User: The target is FlgB, a flagellar basal body rod protein from Alphaproteobacteria. Where does this antibody Fv sit on it?
Target: MDPVSSAVLAKALDGLSRRMEVIASNIANANSPGFRPQQVRFEEALRLAAEQDAAAIAAVPIRVESAPATMGGEVRMDLEVLSASQTAGRYSAMLGLLGRELELSRIAVNGGQS
Starting Fv: VH: QVQLQQSGADLVRPGASVKLSCTASGFPVKLIAIHWVKQRPEQGLEWIGRIFSVTDDIKYAPKFQDKATLTADTSSNTAYLQLSSLTSEDTAVYYCGRGGSMDSWGQGTTLTVSS VL: DIVMTQSQKLMSTSVGDRVSITCKASQIVSNRVAWYQQKPGQSPKPLIYLASTRHTGVPDRFTGSGSGTDFTLTINNVQSDDLADYFCLQYNNLPLTFGAGTKLELK

Modelled complex:
Amino acid sequence: MDPVSSAVLAKALDGLSRRMEVIASNIANANSPGFRPQQVRFEEALRLAAEQDAAAIAAVPIRVESAPATMGGEVRMDLEVLSASQTAGRYSAMLGLLGRELELSRIAVNGGQS
Amino acid sequence: QVQLQQSGADLVRPGASVKLSCTASGFPVKLIAIHWVKQRPEQGLEWIGRIFSVTDDIKYAPKFQDKATLTADTSSNTAYLQLSSLTSEDTAVYYCGRGGSMDSWGQGTTLTVSS
Amino acid sequence: DIVMTQSQKLMSTSVGDRVSITCKASQIVSNRVAWYQQKPGQSPKPLIYLASTRHTGVPDRFTGSGSGTDFTLTINNVQSDDLADYFCLQYNNLPLTFGAGTKLELK
């Protein structure tokens, strides 16, 4: 796998993993007085850095920010559960790309013998 | 070694649809943005759109919003540009490119739309 | 949309000369500018990205400079193999936009 692809994959897995942690924290603290839900942002910075090089990608921050709360300022469990499902799906897709790349690398090393 | 291999030249009738392919070597096609551009002698190079599968983000230029559809397939490591409702204005050479800086270009696919 | 203007459509030069091809953006594009060489019947060949960084395998006689809105591709010690069309790209904003090109020919 080339350096840029490796950097994109590593950052995406990192960001999605961090997002799953933050969602779990939101859920665990949903009934805590004064708790403000948080969110993870990295995709826009990753998109821009991916147009440059691997060093720019590695430098992309995985920001944990206060989310705009629900309109009532509370944790919306239905939205957190949806976000968790979407995040897990994207994480699995990134692992699928890693698995495919490892298979392509094995084929290249073996000269196409599979 | 990064390479993009495009499908061969095509001759199609007006009103038809066509699906152009761009197969990547040396990198996973879904981990890098793939851009598509159209080249005509009088019109120069025009950006059609970009697919960046990592963020599930597909963008189109406004004039291609209802003309083009971009997809990518992991098993074949191929990106696709589908053009619908073809007219003579769609006669051009189409290129795929790697990343926003288009640091690698396919060899181009000549599309001819003729009755 | 950001317009990339190459004011010189055709430039005539001699082997060994220094040629500068300019490209002006209609608004600030930071350093997100690339340069390409294209010969008839061929796909574009990448020369420069990030305004001034040469691609692997591009001879040192090709240099890129500029930032913001004004960008220049300089070819030192022009060779006969450098006869081609040269164009810029800004990739700071979508849509990607290209210059119309500058054709380089030998006298």
């Amino acid at each position: 796998m080339d350096p840029v692809s490796s950097a994109v994959l590593a950052k995406a897995l990192d960001g999605l993993s961090r997002r799953m942690e933050v969602i779990a924290s939101n859920i665990a603290n949903a009934n805590s007085p004064g708790f403000r839900p948080q969110q993870v942002r990295f995709e826009e910075a990753l998109r821009l850095a991916a147009e440059q090089d691997a060093a720019a990608i590695a430098a992309v921050p995985i920001r944990v920010e206060s989310a705009p709360a629900t309109m009532g300022g509370e944790v919306r469990m239905d939205l957190e559960v949806l976000s968790a499902s979407q995040t897990a799906g994207r994480y699995s897709a990134m692992l699928g790309l890693l698995g495919r790349e490892l298979e392509l690398s094995r084929i290249a090393v073996n000269g196409g013998q599979s | 070694q990064v390479q993009l291999q495009q499908s061969g030249a095509d001759l199609v009738r007006p009103g038809a649809s066509v699906k152009l392919s761009c197969t990547a070597s040396g990198f996973p096609v879904k981990l890098i943005a793939i851009h598509w551009v159209k080249q005509r002698p009088e019109q120069g190079l025009e950006w059609i759109g970009r697919i960046f599968s990592v963020t599930d983000d597909i963008k189109y230029a406004p004039k291609f919003q209802d003309k083009a559809t971009l997809t990518a397939d992991t098993s074949s490591n191929t990106a696709y540009l589908q053009l619908s409702s073809l007219t003579s204005e769609d006669t051009a050479v189409y290129y795929c490119g790697r990343g926003g800086s288009m640091d690698s270009w396919g060899q181009g696919t000549t599309l001819t739309v003729s009755s | 949309d950001i317009v990339m203007t190459q004011s010189q459509k055709l430039m005539s030069t001699s082997v060994g000369d220094r040629v500068s091809i300019t490209c002006k953006a209609s608004q600030i594009v930071s350093n997100r500018v690339a340069w390409y060489q294209q010969k008839p019947g061929q796909s574009p060949k990448p020369l420069i990205y990030l305004a001034s960084t040469r691609h692997t395998g591009v001879p040192d006689r090709f240099t890129g400079s500029g930032s913001g809105t004004d960008f220049t591709l300089t070819i030192n010690n022009v060779q006969s193999d450098d006869l081609a069309d040269y164009f810029c790209l800004q990739y700071n904003n979508l849509p990607l936009t290209f210059g119309a090109g500058t054709k380089l020919e030998l006298k």

Expert: On a largely helical surface, with a hydrophobic patch around V8, L9 and L97 and a charged stretch from E43 to E51. Every structure here, like every gain, loss or tie, is a computational estimate. Antibody residues carry HC (heavy chain) or LC (light chain), while unmarked residues are the target's. Numbering runs sequentially along each chain.

User: Round 1 combines HC P28->S, HC F52->R, HC V54->Y and HC D57->W. The originals touch, respectively, E101, R47 and A50, V8 and R90, and R47 through a salt bridge. Does this hurt the interaction?

Expert: Yes, it is predicted to, and no reliable pose emerges. Putting arginine near R47 while removing an acidic partner may contribute, but the mutations cannot be separated.

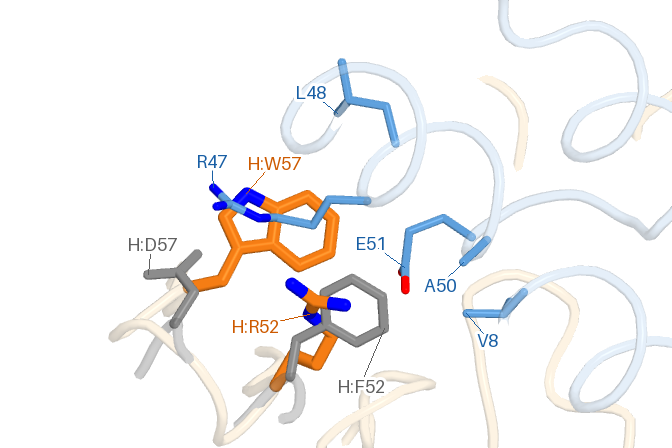
HC F52->R and HC D57->W near V8, R47 and A50, with old side chains gray, new ones orange and target residues blue. Dashes in these pictures mark polar contacts in a single prediction; the text follows the consensus of the predictions, so the two can differ.

User: Round 2 makes HC L31->G, HC T55->K, HC D56->E and HC G99->S. The leucine contacts M1, S5, L9 and L97, the threonine E43 and R47, and the others graze R90 and E51. How does binding shift?

Expert: Sharply downward in the prediction, with no dependable pose. Glycine would leave the hydrophobic patch uncovered, which is one possible cause.

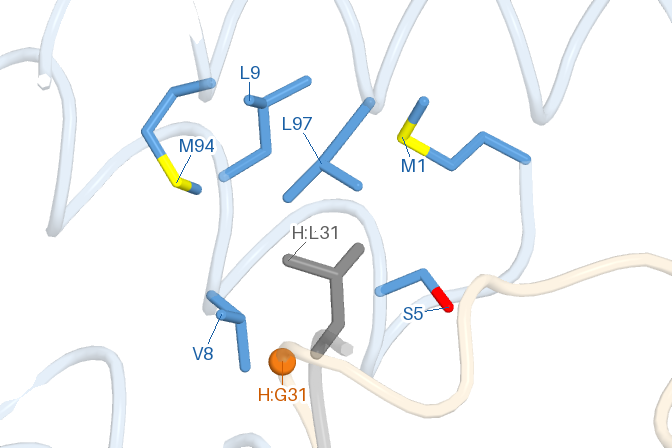
HC L31->G near M1, S5, L9 and L97.

User: Round 3 is HC A33->I, where alanine just brushes E51. Is that favourable?

Expert: Yes, it is predicted to be, and it becomes the current lead. Isoleucine rests on A50, HC L31 gains V8 and HC V54 gains M94. Better filling of the interface apparently outweighs losing the HC G100 hydrogen bond to E51 and LC R32 packing against Q52.

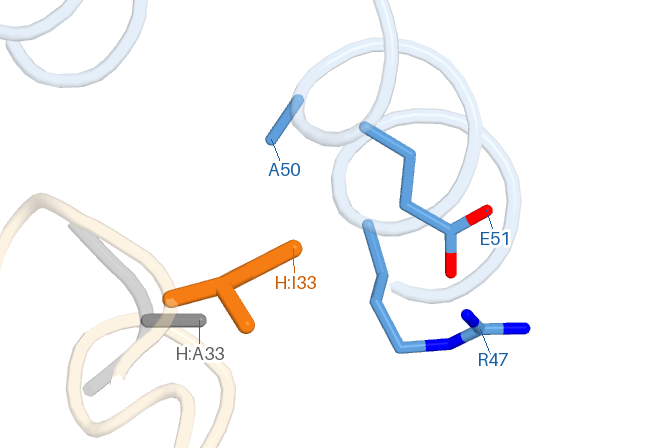
HC A33->I near R47, A50 and E51.

User: Round 4 tries HC I32->T, HC R98->Y, HC T55->Y and LC Y91->K. In order, the originals touch V4, salt-bridge D2, meet E43 and L46, and graze E51. Is complex formation favoured or disfavoured?

Expert: Strongly disfavoured, by prediction. The pose is uncertain, so the lost salt bridge and crowding by tyrosine near L46 are only suspects.

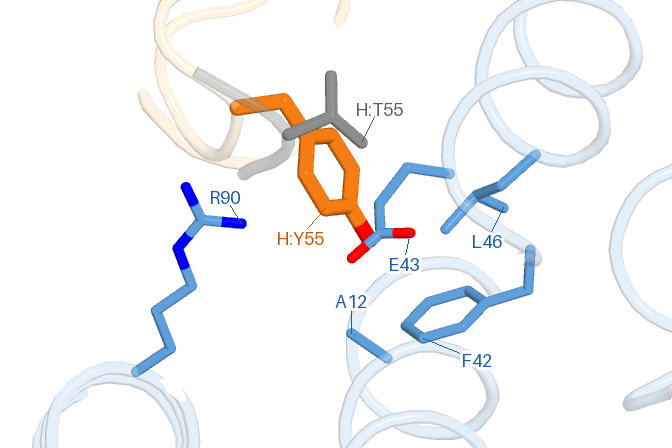
HC T55->Y near E43, L46 and R90.

User: Round 5 is HC K30->V. The lysine has no lasting target contact. Does this hurt?

Expert: No, it should help, according to the prediction, and it becomes the current lead. Valine lies against L97, where a compact nonpolar group probably suits the hydrophobic patch better than a flexible, charged one.

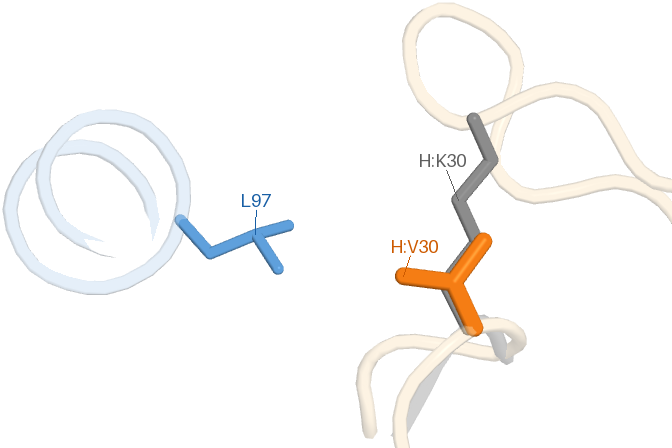
HC K30->V beside L97.

User: Round 6 is HC P28->Y, with proline touching M1 and E101. How does binding shift?

Expert: Predicted binding shifts downward, so proline stays. Tyrosine keeps both contacts, adds L97 and R100, and hydrogen-bonds to E101. These contacts don't explain the decline.

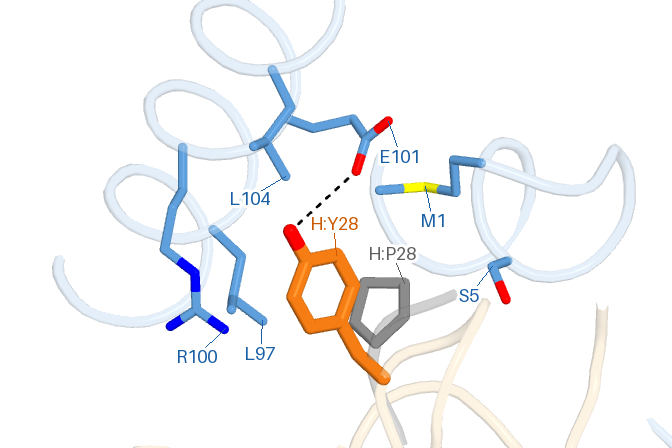
HC P28->Y near M1, L97, R100 and E101.

User: Round 7 joins HC P28->Y with HC R50->D, HC D57->H and HC G100->V. The proline touches M1 and E101, the arginine sits against R47 and salt-bridges E51, the aspartate salt-bridges R47, and the glycine grazes E51. Is this favourable?

Expert: Yes, the prediction is favourable, and all four enter the current lead. HC D50 salt-bridges R47, HC H57 touches E43 and R47 and hydrogen-bonds to E44, and HC V100 meets E51. HC Y28 repeats its round 6 contacts, while HC V30 moves from L97 to M94.

Relieving like-charge repulsion at R47, and perhaps E44, may help. Since tyrosine alone fares worse, the gain seems to need something among the other three mutations.

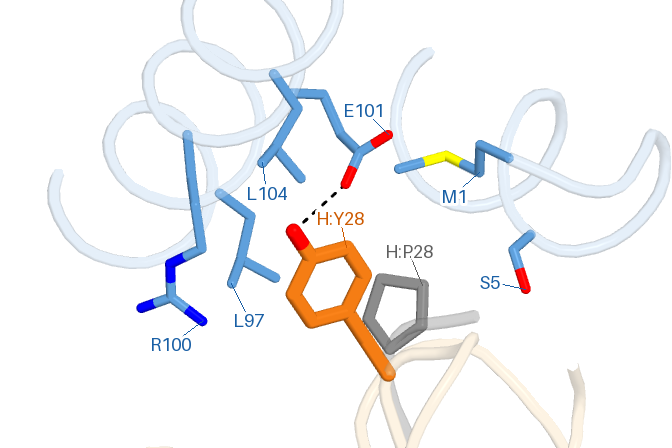
HC P28->Y near M1, L97, R100 and E101.

User: Round 8 makes HC Y28->N, HC I33->F, HC F52->M and HC V100->T. The tyrosine spans M1, L97, R100 and E101; the isoleucine R47, A50 and E51; the phenylalanine V8, L46, R47 and A50. The valine touches E51. Is complex formation favoured?

Expert: It is computed to be heavily disfavoured. HC F33 and HC T100 keep the old contacts, but HC N28 only skims the target, HC M52 loses L46 and R47, and the HC D50 salt bridge disappears. Thinner packing at several places may add up.

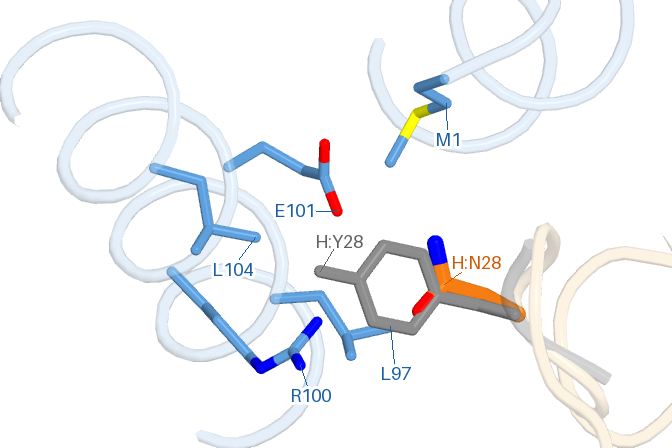
HC Y28->N near M1, L97, R100 and E101.

User: Round 9 is HC Y28->H, replacing the ring that spans M1, L97, R100 and E101. Does it hurt?

Expert: No, the predicted interaction stays about the same, and the current lead stands. Histidine retains L97 and the E101 hydrogen bond, suggesting that the M1 and R100 contacts are dispensable.

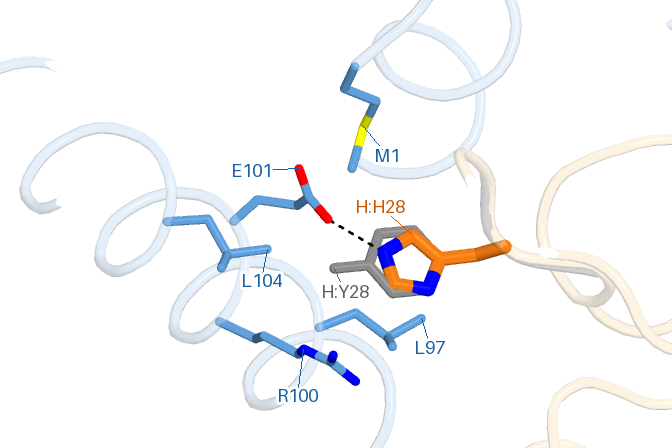
HC Y28->H near M1, L97, R100 and E101.

User: Round 10 is HC I32->R. Isoleucine now only grazes D2 and S5. How does binding shift?

Expert: It hardly shifts in the prediction, so isoleucine stays. Arginine salt-bridges D2 and touches V4 and S5, while HC K59 pairs with E51. The cost of stripping water from these charges may cancel their attraction.

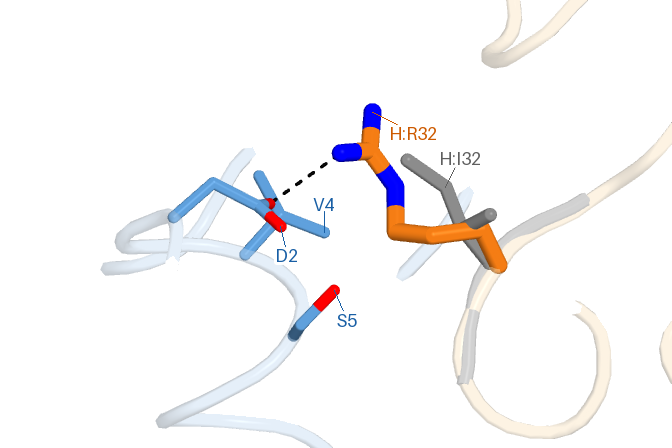
HC I32->R near D2, V4 and S5.

User: Round 11 combines HC Y28->F, HC I32->W, HC V54->T and LC R32->I. The tyrosine hydrogen-bonds to E101, the isoleucine grazes D2 and S5, the valine meets V8 and R90, and the arginine hydrogen-bonds to Q52 and the E51 backbone. Is this favourable?

Expert: No, it is predicted to be very unfavourable, with no trustworthy pose. Tryptophan's bulk, a polar group beside V8 or the lost hydrogen bonds could each contribute.

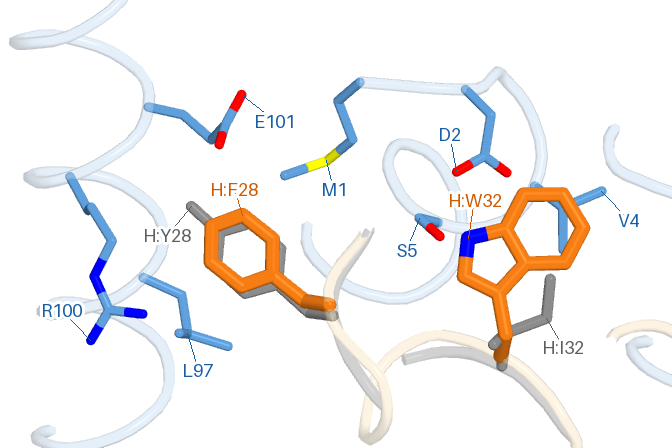
HC Y28->F and HC I32->W, overlaid on the earlier design's pose, near D2, S5, L97 and E101.

User: Round 12 takes HC Y28->F alone, removing the hydroxyl from the residue that hydrogen-bonds to E101. Is complex formation favoured or disfavoured?

Expert: Neither, by prediction, and tyrosine stays. Phenylalanine covers M1, L97 and R100 without the hydrogen bond, so that bond seems optional. Round 11's drop therefore probably involves its other mutations.

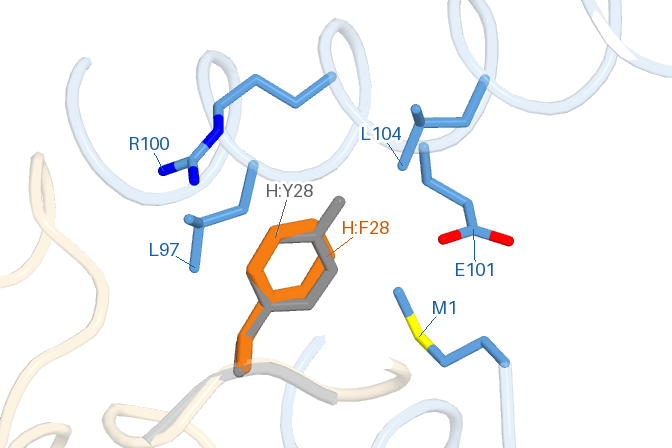
HC Y28->F near M1, L97, R100 and E101.

User: Round 13 is HC D50->Y, replacing a salt bridge partner of R47. Does it hurt?

Expert: No, predicted binding is about level, and aspartate stays. Tyrosine touches and hydrogen-bonds to both R47 and E51, which apparently compensates. A negative charge seems unnecessary here.

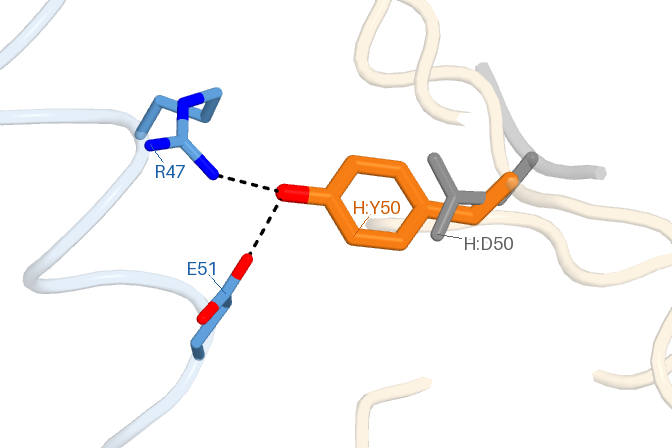
HC D50->Y near R47 and E51.

User: Round 14 makes HC V30->T, HC L31->P, HC F52->Y and HC R98->N. The valine touches M94, the leucine covers the patch around L9, the phenylalanine reaches from V8 to A50, and the arginine salt-bridges D2. How does binding shift?

Expert: Steeply downward, as modelled, without a settled pose. Proline might distort the loop, and the added hydroxyls may suit hydrophobic neighbours poorly, but no cause is isolated.

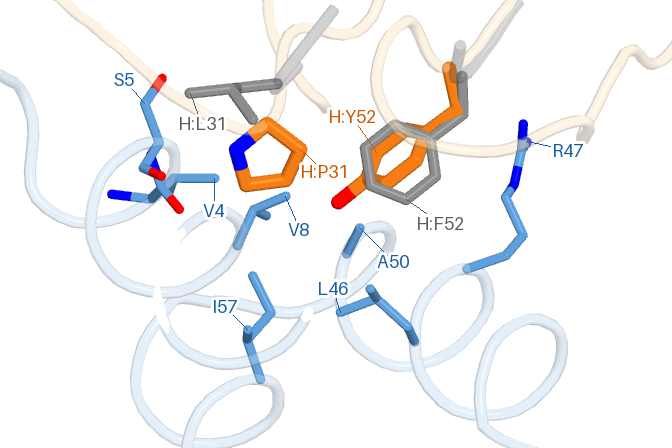
HC F52->Y and HC L31->P, overlaid on the earlier design's pose, near S5, V8, L46 and A50.

User: Round 15 tries HC Y28->S, HC I33->V, HC F52->V and LC R32->D. The tyrosine lies against L97 and E101, the next two share R47 and A50, and the arginine bonds to E51 and Q52. Is this favourable?

Expert: No, the prediction is strongly unfavourable and gives no clear pose. Shrinking the HC side chains could leave gaps, and aspartate could repel E51.

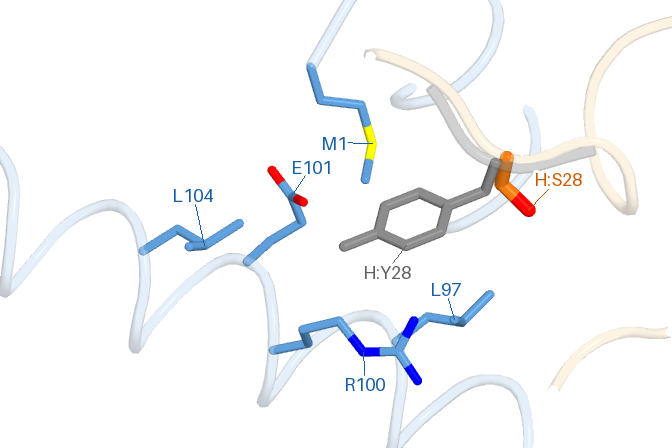
HC Y28->S, overlaid on the earlier design's pose, near M1, L97, R100 and E101.

User: Round 16 combines HC L31->V, HC F52->Y, LC R32->K and LC L94->I. The HC leucine touches M1, S5, V8, L9 and L97, and the phenylalanine V8, L46, R47 and A50. The arginine bonds to E51 and Q52, and the LC leucine grazes R47 and E51. Is complex formation favoured?

Expert: It is predicted to be greatly disfavoured. HC V31 keeps only S5, HC Y52 loses V8 and L46, and neither new LC residue holds a steady contact. Although the mutations are chemically conservative, together they appear to spoil a fit that depends on exact shape and reach.

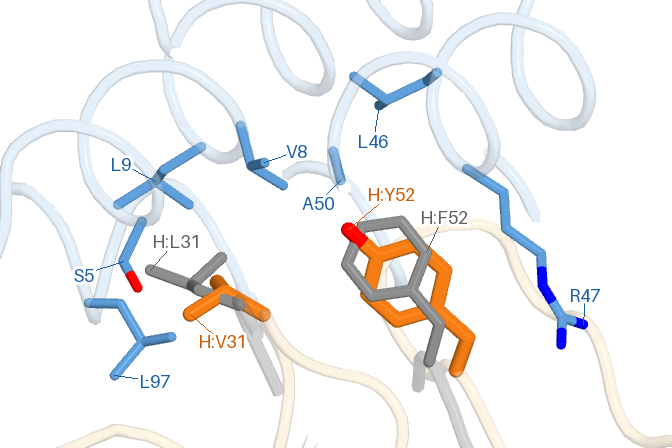
HC L31->V and HC F52->Y near S5, V8, L46 and A50.

User: Which design is best overall, and what does this target want?

Expert: The round 7 design, which carries HC P28->Y, HC K30->V, HC A33->I, HC R50->D, HC D57->H and HC G100->V. It is predicted to bind far better than the start, with a confidently modelled interface.
Final Fv: VH: QVQLQQSGADLVRPGASVKLSCTASGFYVVLIIIHWVKQRPEQGLEWIGDIFSVTDHIKYAPKFQDKATLTADTSSNTAYLQLSSLTSEDTAVYYCGRGVSMDSWGQGTTLTVSS VL: DIVMTQSQKLMSTSVGDRVSITCKASQIVSNRVAWYQQKPGQSPKPLIYLASTRHTGVPDRFTGSGSGTDFTLTINNVQSDDLADYFCLQYNNLPLTFGAGTKLELK

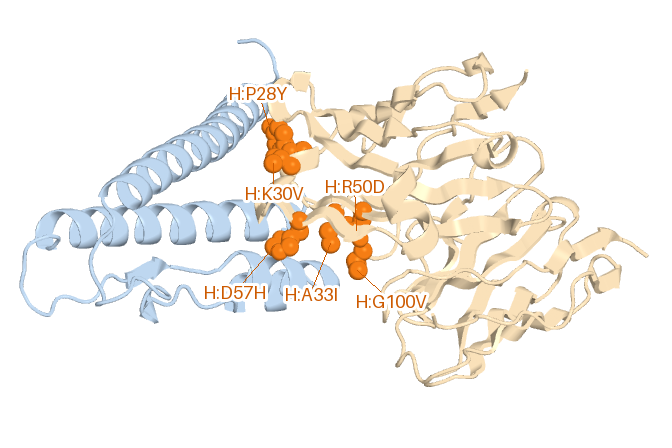
The whole final complex, with the target pale blue, the binder pale orange and side chains that differ from the start as orange spheres.

The predictions favour nonpolar packing: HC L31 across V8, L9 and L97, HC F52 between V8, L46 and A50, and HC V54 on V8. The clearest individual gains come from valine at HC 30, beside L97 or M94, and isoleucine at HC 33, against A50.

Around R47, they accept aspartate or tyrosine at HC 50, alongside HC H57 near E44 and HC V100 on E51. The best design also keeps arginine at HC 98 for D2 and at LC 32 for E51 and Q52. In that design, HC 28 takes tyrosine, histidine or phenylalanine about equally well.

They argue against shortening HC L31 or replacing HC F52 or either of those arginines, although that evidence comes only from combined mutations. Avoid counting on extra contacts alone, since neither a larger footprint at HC 28 nor a new salt bridge at HC 32 improves predicted binding by itself.